What makes a nanobody fit a yippee-like protein: a worked example

Target, protein yippee-like from Lipomyces (possibly one domain of it): MYQSDIAAYRCRCAQFILAITPPISNLPHRDPSICGVPSIVIPRNDGRCVFIINADRDRKPTNLRRKDGNDERWFMYHCPRCNLAVAYDTADKEAAYTYILESALLRMDVD
Starting binder, a nanobody: QVQLVESGGGLVQAGGSLRLSCAASGSISDAGQLGWYRQAPGKQRELVAAILDKTTIIYADSVKGRFTLSRDNAKNTVYLQMNSLKPEDTAVYYCNVLLRNVYWGQGTQVTVSS

A model of the two together, with the target as the first chain:
């Protein structure tokens, strides 16, 4: 059975950002009732999802007000070339997920 | 092709206010991201405030409650109102807009004296 489906994504500025299997099109979106920013969910330490992210992660959090009225802290990832926000974690350490800002990325193998 | 022109920086005493403007040469109403970053000498560029996906605003914890991000789509302009300024706010402030491409301004210097 065919298993390798590695996808690569770049920032809008052309800088390589993400290599992942499966492609982000096959991953779930974060629940829009909780967060209104479209985000692809990458489960960390899931044996079925392997990724490398080439982005600078902030040490300082940013604050977001969730739709349910609660505050959430984001540890943003930035393109190392142009500093565009491309992803975030919701935990400082041992994050269960990394979330991708899909609008910031383009798949490299698509014309 | 969109050009961004930043203005409003300058020298201000601690506790003072400044309003930064970022005028775009084209429509920003469909921007996927727009906002402000800053970089102090010897430090990494950091996010200050951004509008994500047209409506959701995020702020760095260090500026929450003091800075307000807004936009005027009719003028194709993004604003950062900075109140209660502190010396640690001293930096070059950069505007960015994500449309089909990513665009950055040239930066405007903000200096807060004690």
């Amino acid at each position: 059975m065919y298993q390798s489906d590695i996808a690569a994504y770049r920032c809008r500025c052309a800088q390589f950002i993400l290599a992942i299997t499966p492609p982000i099109s096959n991953l779930p979106h974060r629940d829009p009732s909780i967060c209104g920013v479209p985000s692809i969910v990458i489960p960390r330490n899931d044996g079925r999802c392997v990724f490398i992210i080439n982005a600078d992660r902030d040490r300082k959090p940013t604050n977001l007000r969730r739709k349910d009225g609660n505050d959430e802290r984001w540890f943003m990832y930035h393109c190392p070339r142009c500093n565009l926000a491309v992803a975030y974690d919701t935990a400082d350490k041992e994050a269960a997920y990394t979330y991708i800002l899909e609008s910031a990325l383009l798949r490299m193998d698509v014309d | 092709q969109v050009q961004l022109v930043e203005s409003g920086g300058g020298l201000v005493q601690a506790g003072g206010s400044l309003r930064l403007s970022c005028a775009a040469s084209g429509s920003i109403s469909d921007a996927g991201q727009l906002g402000w970053y800053r970089q102090a000498p010897g430090k990494q560029r950091e996010l200050v405030a951004a509008i994500l996906d047209k409506t959701t605003i995020i702020y760095a914890d260090s500026v929450k409650g003091r800075f307000t991000l807004s936009r005027d789509n009719a003028k194709n302009t993004v604003y950062l109102q900075m109140n209660s300024l502190k010396p640690e706010d001293t930096a070059v402030y950069y505007c960015n807009v994500l449309l089909r491409n990513v665009y950055w301004g040239q930066g405007t210097q903000v200096t807060v004296s004690s």

Residues are numbered sequentially along each chain shown. Every structure and binding outcome below is calculated, and nothing has been measured.

The site on the target mixes greasy and charged surface. Target Val37, Leu64, Trp74, Met76 and Leu84 offer greasy contacts. Target Arg12, Arg65, Arg66, Lys67 and Arg73 carry positive charge, while target Asp71 is negative. The starting nanobody meets this surface with all three of its variable loops (CDR1, CDR2 and CDR3) and with some framework residues. In each step, one or more changes are made to the working design, which is replaced only when a variant is predicted to be better.

What happens if CDR1 and CDR2 are changed together, with p.Gln33Arg and p.Lys54Gly? In the starting design, Gln33 lies against target Leu84, and its side chain hydrogen-bonds to the backbone of target Ala85. Lys54 has no steady contact. The variant is expected to be a far weaker binder, so the working design stays as it is. The model finds no reliable placement for either new residue. Arginine is larger than glutamine and charged, which may suit the spot beside Leu84 poorly, but the pair doesn't show which change matters.

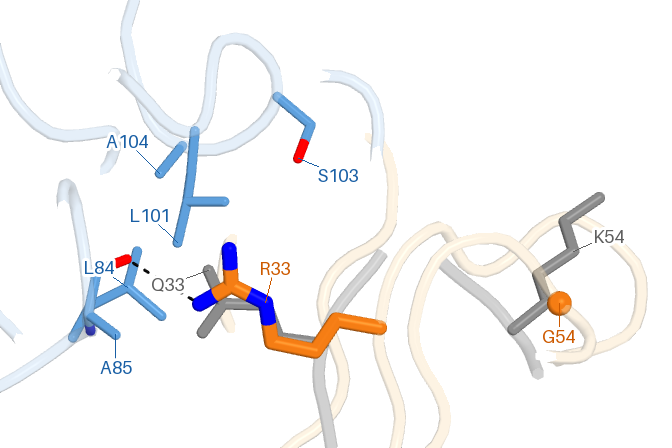
Binder changes p.Gln33Arg and p.Lys54Gly near target Leu84, Ala85 and Ser103, with the old side chains gray, the new ones orange and the target's residues blue. These views use one predicted model apiece and draw its polar contacts as dashes; a bond that most other predictions lack is treated as absent in the text.

How does CDR2 respond to p.Thr56Leu with p.Ile58Glu? Thr56 touches target Val37 and Leu64; Ile58 sits against target Asn63, Leu64, Trp74 and Met76. This variant, too, is expected to be a far weaker binder and is dropped. Neither new side chain has a trustworthy position. A likely reason is that glutamate brings a negative charge to a largely greasy patch, though leucine at 56 could also contribute.

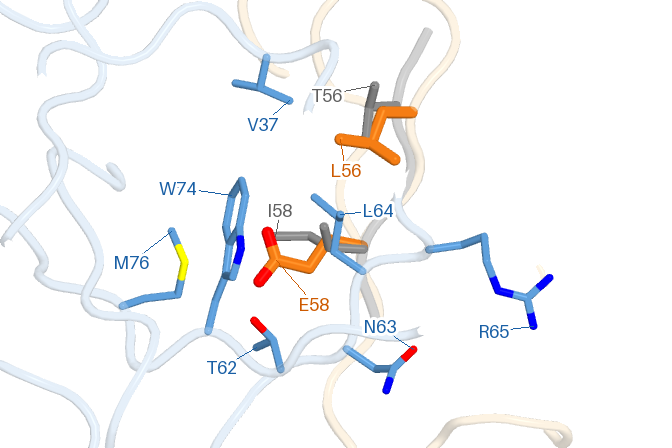
Binder changes p.Thr56Leu and p.Ile58Glu, laid onto the earlier design's pose, near target Val37, Leu64, Trp74 and Met76.

What do three changes do at once: p.Gly32His in CDR1, with p.Thr56Met and p.Ile58Val in CDR2? Gly32 has no steady contact, while Thr56 and Ile58 make the contacts just described. The triple variant is expected to be a stronger binder and becomes the working design. His32 now rests on target Ser103, and Met56 reaches target Gly36 as well as Val37 and Leu64. Val58 gives up Met76 but keeps its other three contacts. The added contacts at 32 and 56 may explain the gain, which can't be assigned to a single change.

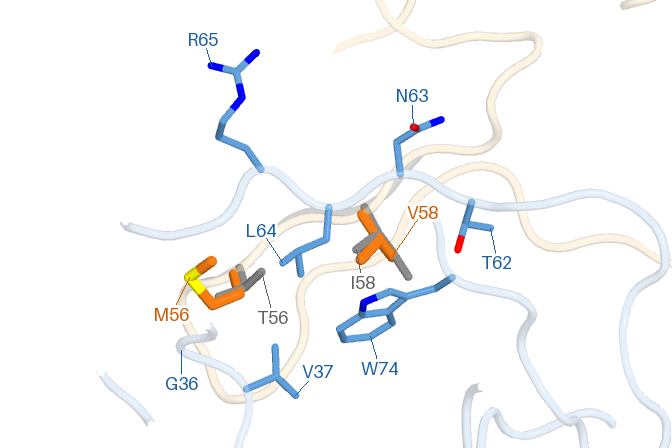
Binder changes p.Thr56Met and p.Ile58Val near target Gly36, Val37, Leu64 and Trp74.

Can the charge at position 53 in CDR2 be reversed with p.Asp53Arg? Asp53 lies against target Pro38. The answer is a clear no: the variant is expected to be a far weaker binder, and Asp53 stays. No dependable contacts can be read for Arg53. Since the site is rich in arginine and lysine, a positive charge here is probably unwelcome.

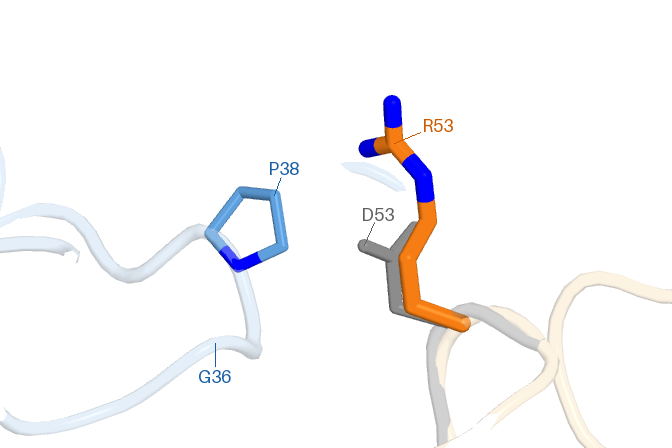
Binder change p.Asp53Arg near target Gly36 and Pro38.

Does the hydroxyl of Tyr59 in CDR2 matter, as tested by p.Tyr59Phe? Tyr59 pairs with target Asn63, backbone to backbone. The variant is expected to be about as strong a binder, and the working design keeps Tyr59. Phe59 makes the same backbone pairing. Elsewhere, Val58 gains target Thr62 and Val102 loses target Leu84. The two side chains differ only by a hydroxyl that has no recorded contact, which fits the lack of change.

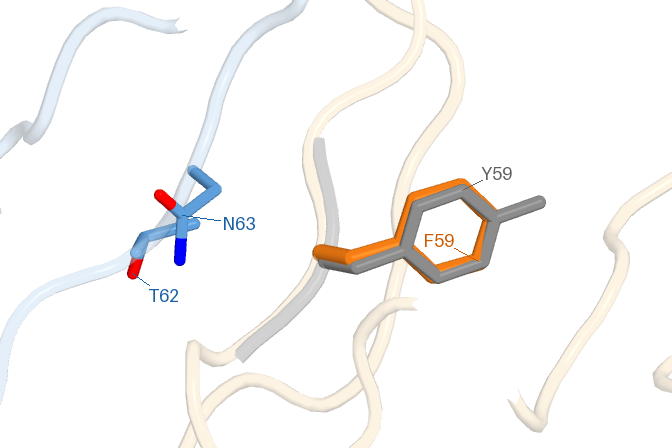
Binder change p.Tyr59Phe near target Thr62 and Asn63.

What if a CDR2 leucine becomes a larger aromatic residue, p.Leu52Tyr? Leu52 packs against target Val37 and Trp74. With tyrosine, the design is expected to be a far weaker binder, so Leu52 remains. The model gives Tyr52 no reliable position. One plausible cause is the polar hydroxyl that tyrosine brings to greasy surroundings.

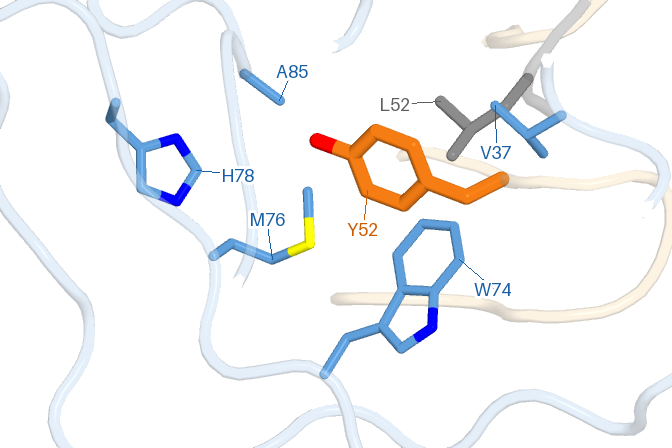
Binder change p.Leu52Tyr near target Val37, Trp74, Met76 and Ala85.

Turning to CDR3, what do p.Leu98Ile and p.Leu99Asp do together? Leu98 packs against target Arg12, Leu84 and Ala104, whereas Leu99 only grazes Arg12. The pair is expected to be a weaker binder and isn't carried forward. Ile98 holds on to Leu84 alone. The backbone of Asp99 now hydrogen-bonds to Arg12, while that of Arg100 loses its bond to the same residue. His32 gains contact with Arg12, but Val58 loses Asn63 and Val102 loses Leu84. The reduced packing at 98 is a likely contributor, although aspartate's share is unknown.

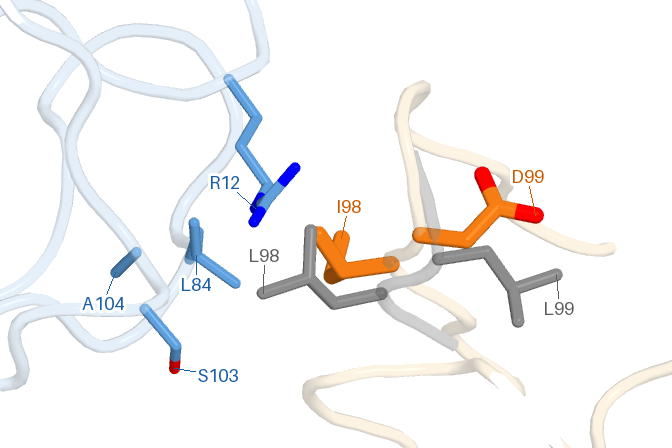
Binder changes p.Leu98Ile and p.Leu99Asp near target Arg12, Leu84, Ser103 and Ala104.

And if p.Leu98Ile is combined instead with p.Val102Ile, also in CDR3? Leu98 has the contacts given above, and Val102 packs against target Cys82 and Leu84. This combination is expected to be a far weaker binder, leaving the working design unchanged. Neither isoleucine is placed with confidence. Both remain greasy, so a change in side-chain shape and size is the likelier problem, but the two effects can't be separated.

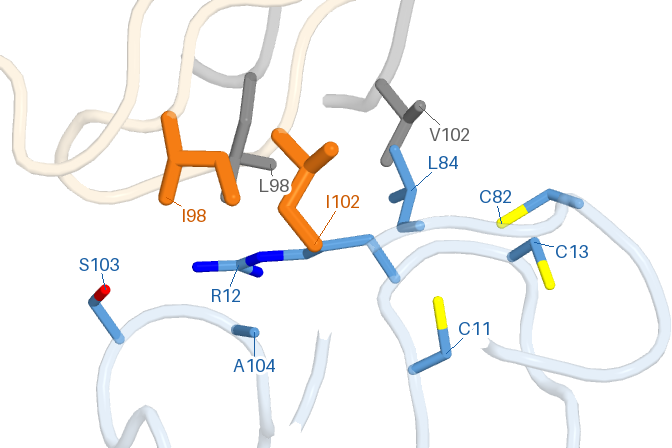
Binder changes p.Leu98Ile and p.Val102Ile near target Arg12, Cys13, Cys82 and Leu84.

Would greasier side chains help, using p.His32Leu and p.Gln33Phe in CDR1 with p.Val58Ile in CDR2? His32 rests on target Ser103, Gln33's side chain hydrogen-bonds to the backbone of target Ala85, and Val58 packs against target Asn63, Leu64 and Trp74. The triple variant is expected to be a far weaker binder, and none of it is kept. No new contact can be trusted. Phenylalanine can't make glutamine's side-chain hydrogen bond, which may be part of the reason.

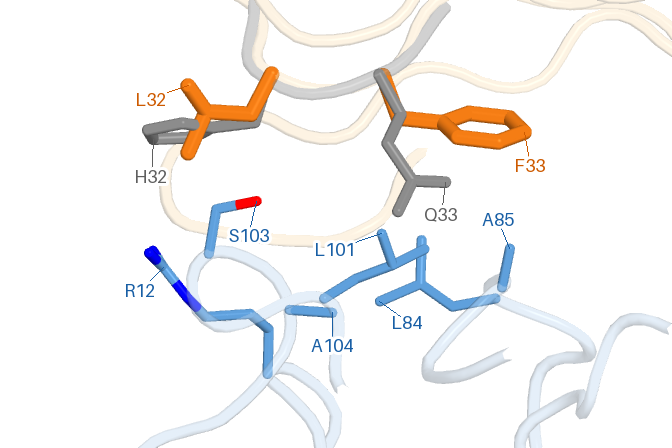
Binder changes p.His32Leu and p.Gln33Phe, laid onto the earlier design's pose, near target Leu84, Ala85 and Ser103.

Is a long side chain needed at position 56 in CDR2, or will p.Met56Ser do? Met56 packs against target Gly36, Val37 and Leu64. The serine variant is expected to be a stronger binder and becomes the working design. Yet Ser56 only brushes those three residues. The contacts therefore don't explain the gain; they show only that methionine's extra packing isn't needed.

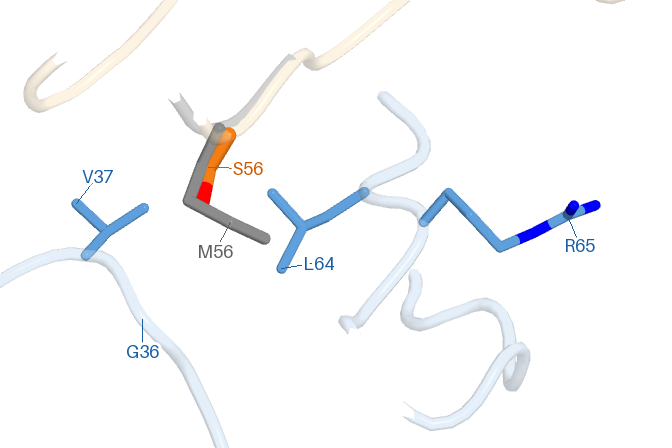
Binder change p.Met56Ser near target Gly36, Val37 and Leu64.

What follows from p.Val58Leu and p.Tyr59Glu, side by side in CDR2? Val58 packs against target Asn63, Leu64 and Trp74, and Tyr59 pairs through its backbone with Asn63. Together the changes are expected to give a stronger binder, and both are carried forward. Leu58 now covers target Thr62, Leu64, Trp74 and Met76, while Glu59 retains the backbone pairing. Ser56's side chain gains a hydrogen bond to the backbone of target Cys35, and Ile57 pairs with target Arg65, backbone to backbone. Some contacts of Tyr37, Asp61 and Lys64 are lost. Leucine's greater greasy reach may help, but glutamate's part isn't isolated.

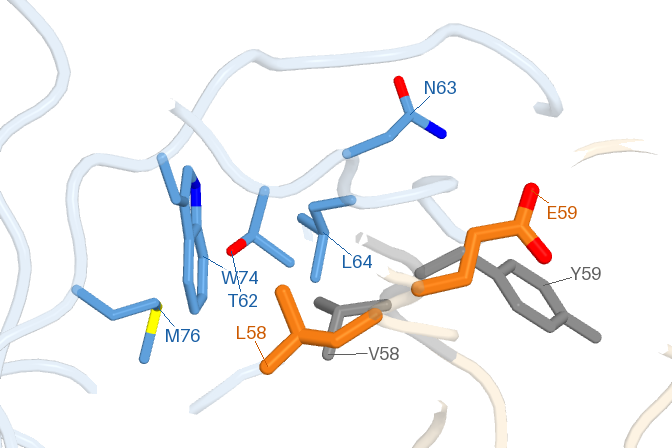
Binder changes p.Val58Leu and p.Tyr59Glu near target Thr62, Asn63, Leu64, Trp74 and Met76.

Must position 58 be greasy, or is p.Leu58Asn acceptable? Leu58 has the four contacts just listed. The asparagine variant is expected to be about as strong a binder, so the working design keeps leucine. Asn58 hydrogen-bonds to target Thr62, and Leu47 now touches Thr62 too. Asp61 swaps its salt bridge with target Arg73 for a hydrogen bond to Asn63, and Tyr37 and Ser56 each lose a hydrogen bond. The new polar contacts may roughly offset the lost packing.

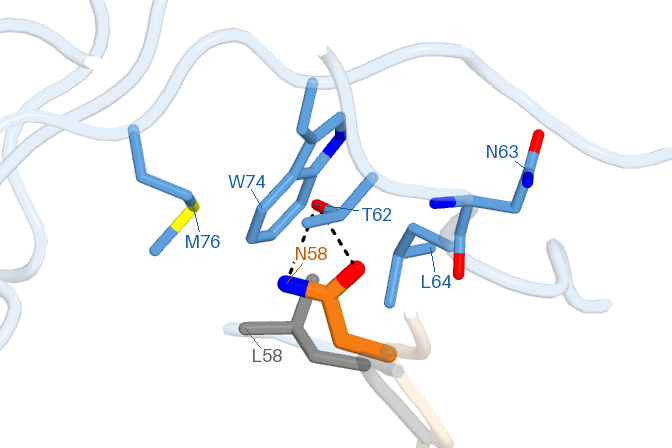
Binder change p.Leu58Asn near target Thr62, Leu64, Trp74 and Met76.

What do p.Thr55Ala in CDR2 and p.Arg100Lys in CDR3 bring? Thr55 only skims target Arg65 and Lys67, and Arg100 sits close to target Arg12, which has the same charge. The pair is expected to match the working design in strength and isn't adopted. Ala55 has no steady contact, Lys100's backbone hydrogen-bonds to Arg12, and Tyr37 gains contacts with target Asn83. Little is at stake at 55, and lysine preserves arginine's charge, which may be why so little shifts.

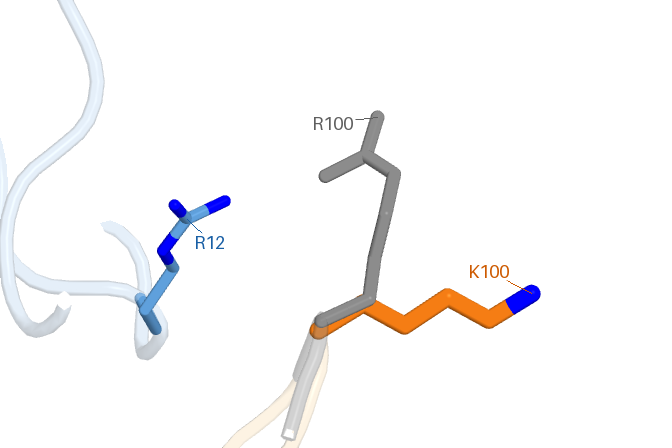
Binder change p.Arg100Lys near target Arg12.

Could a longer, charged residue at position 56 do better, as in p.Ser56Lys? Ser56's side chain hydrogen-bonds to the backbone of target Cys35. With lysine, the design is expected to be a weaker binder, and serine stays. Lys56 packs against target Gly36 and Val37, and Asp61 gains a hydrogen bond to Asn63, but the bond to Cys35 is gone. The added positive charge probably sits badly near target Arg65, Arg66 and Lys67.

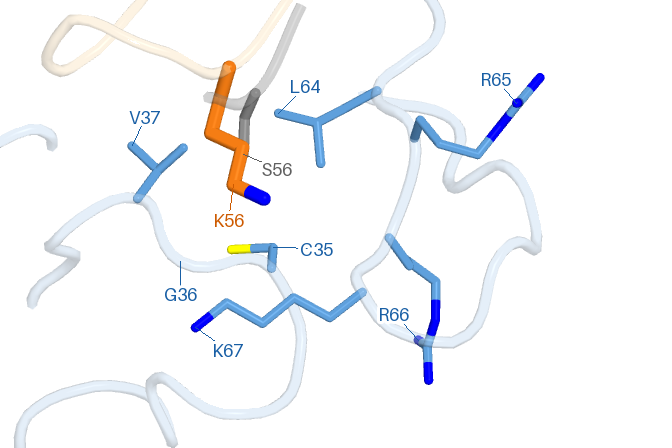
Binder change p.Ser56Lys near target Cys35, Gly36, Val37 and Lys67.

What if the neighboring CDR2 positions take p.Lys54Gly and p.Thr55Glu? Lys54 has no steady contact, and Thr55 only skims target Arg65 and Lys67. This pair is expected to be a stronger binder and becomes the working design. Glu55 packs against Lys67 and forms a salt bridge with it, Gly54 lightly touches Gly36 and Lys67, and Tyr37 now packs against Asn83. The attraction between opposite charges at 55 is the likeliest source of the gain, though removing Lys54 may also help.

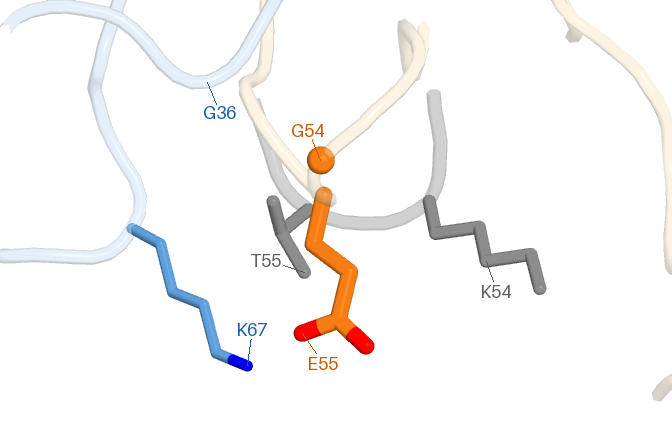
Binder changes p.Lys54Gly and p.Thr55Glu near target Gly36 and Lys67.

Is there more to find in CDR3 with p.Asn96Leu and p.Asn101Asp? Asn96 slightly touches target Leu84, and Asn101 does the same with target Arg12. The variant is expected to be neither a stronger nor a weaker binder, so both asparagines stay. Leu96 now packs properly against Leu84, while Asp101 still only grazes Arg12. The contacts don't show why the extra packing brings no gain.

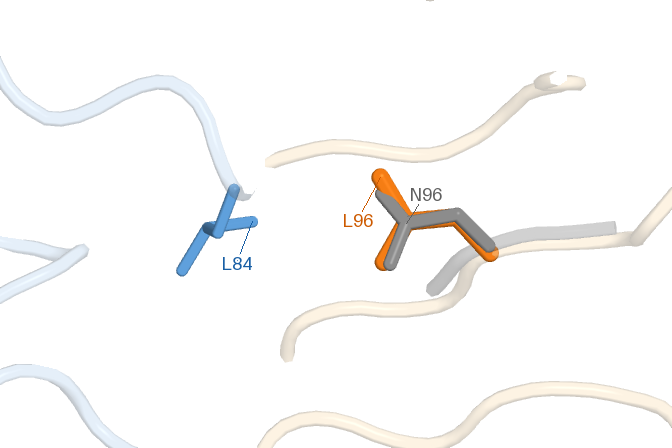
Binder change p.Asn96Leu near target Leu84.

Finally for CDR2, how do two phenylalanines fare, p.Leu52Phe and p.Ile57Phe? Leu52 packs against target Val37 and Trp74, and Ile57 pairs with target Arg65, backbone to backbone. The variant is expected to be about as strong a binder, and the working design is left alone. Phe52 adds contacts with target Met76 and Ala85, and Phe57 keeps the pairing. Trp104 gains a hydrogen bond, but Tyr37 and Ser56 lose contacts, so gains and losses may balance.

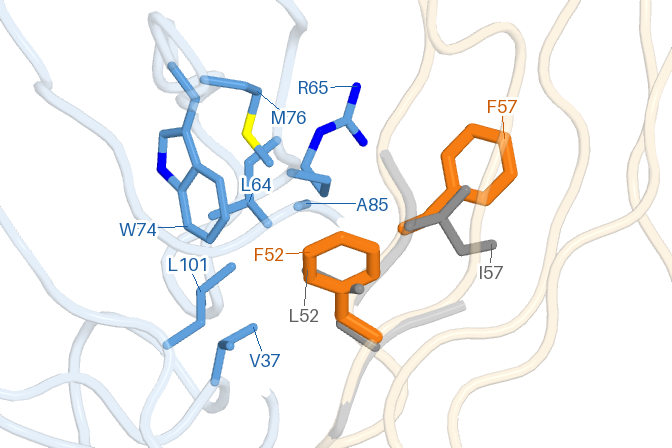
Binder changes p.Leu52Phe and p.Ile57Phe near target Val37, Arg65, Trp74, Met76 and Ala85.

The overall best is therefore the design carrying p.Gly32His, p.Lys54Gly, p.Thr55Glu, p.Thr56Ser, p.Ile58Leu and p.Tyr59Glu relative to the start. It is expected to be a far stronger binder than the starting nanobody.

Final design: QVQLVESGGGLVQAGGSLRLSCAASGSISDAHQLGWYRQAPGKQRELVAAILDGESILEADSVKGRFTLSRDNAKNTVYLQMNSLKPEDTAVYYCNVLLRNVYWGQGTQVTVSS

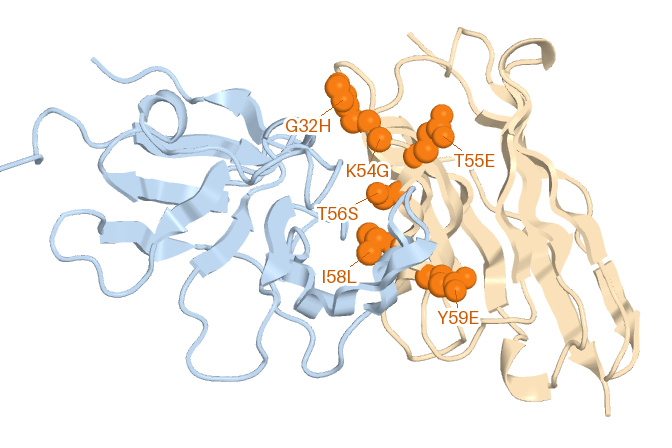
The whole final complex, with the target pale blue, the binder pale orange and the side chains that differ from the start as orange spheres.

What does this target want from a binder? The predictions favor a greasy CDR2 center. Position 52 suits leucine; phenylalanine appears tolerable, but tyrosine does not. Position 58 suits leucine, with asparagine a close match, while glutamate appears only in a pair that does far worse. Around them, the predictions favor aspartate at 53, glutamate at 55 to meet target Lys67, and small serine at 56 rather than methionine or lysine. Position 59 pairs through its backbone and tolerates different side chains.

In CDR1, glutamine at 33 looks valuable: arginine and phenylalanine both come with large predicted losses, though always alongside other changes. Histidine at 32 arrives with a gain, also in company. In CDR3, leucine at 98 and valine at 102 are the safer choices, since isoleucine appears there only in weaker combinations. Framework Asp61 and Lys64 form salt bridges with target Arg73 and Asp71 in the final model, but neither was varied.

What to avoid, on these predictions, is added positive charge at 53 or 56, facing a target already rich in it, and polar groups beside target Val37 and Trp74 at position 52. More contact isn't automatically better either: serine at 56 touches less than methionine, yet is expected to serve the binder better.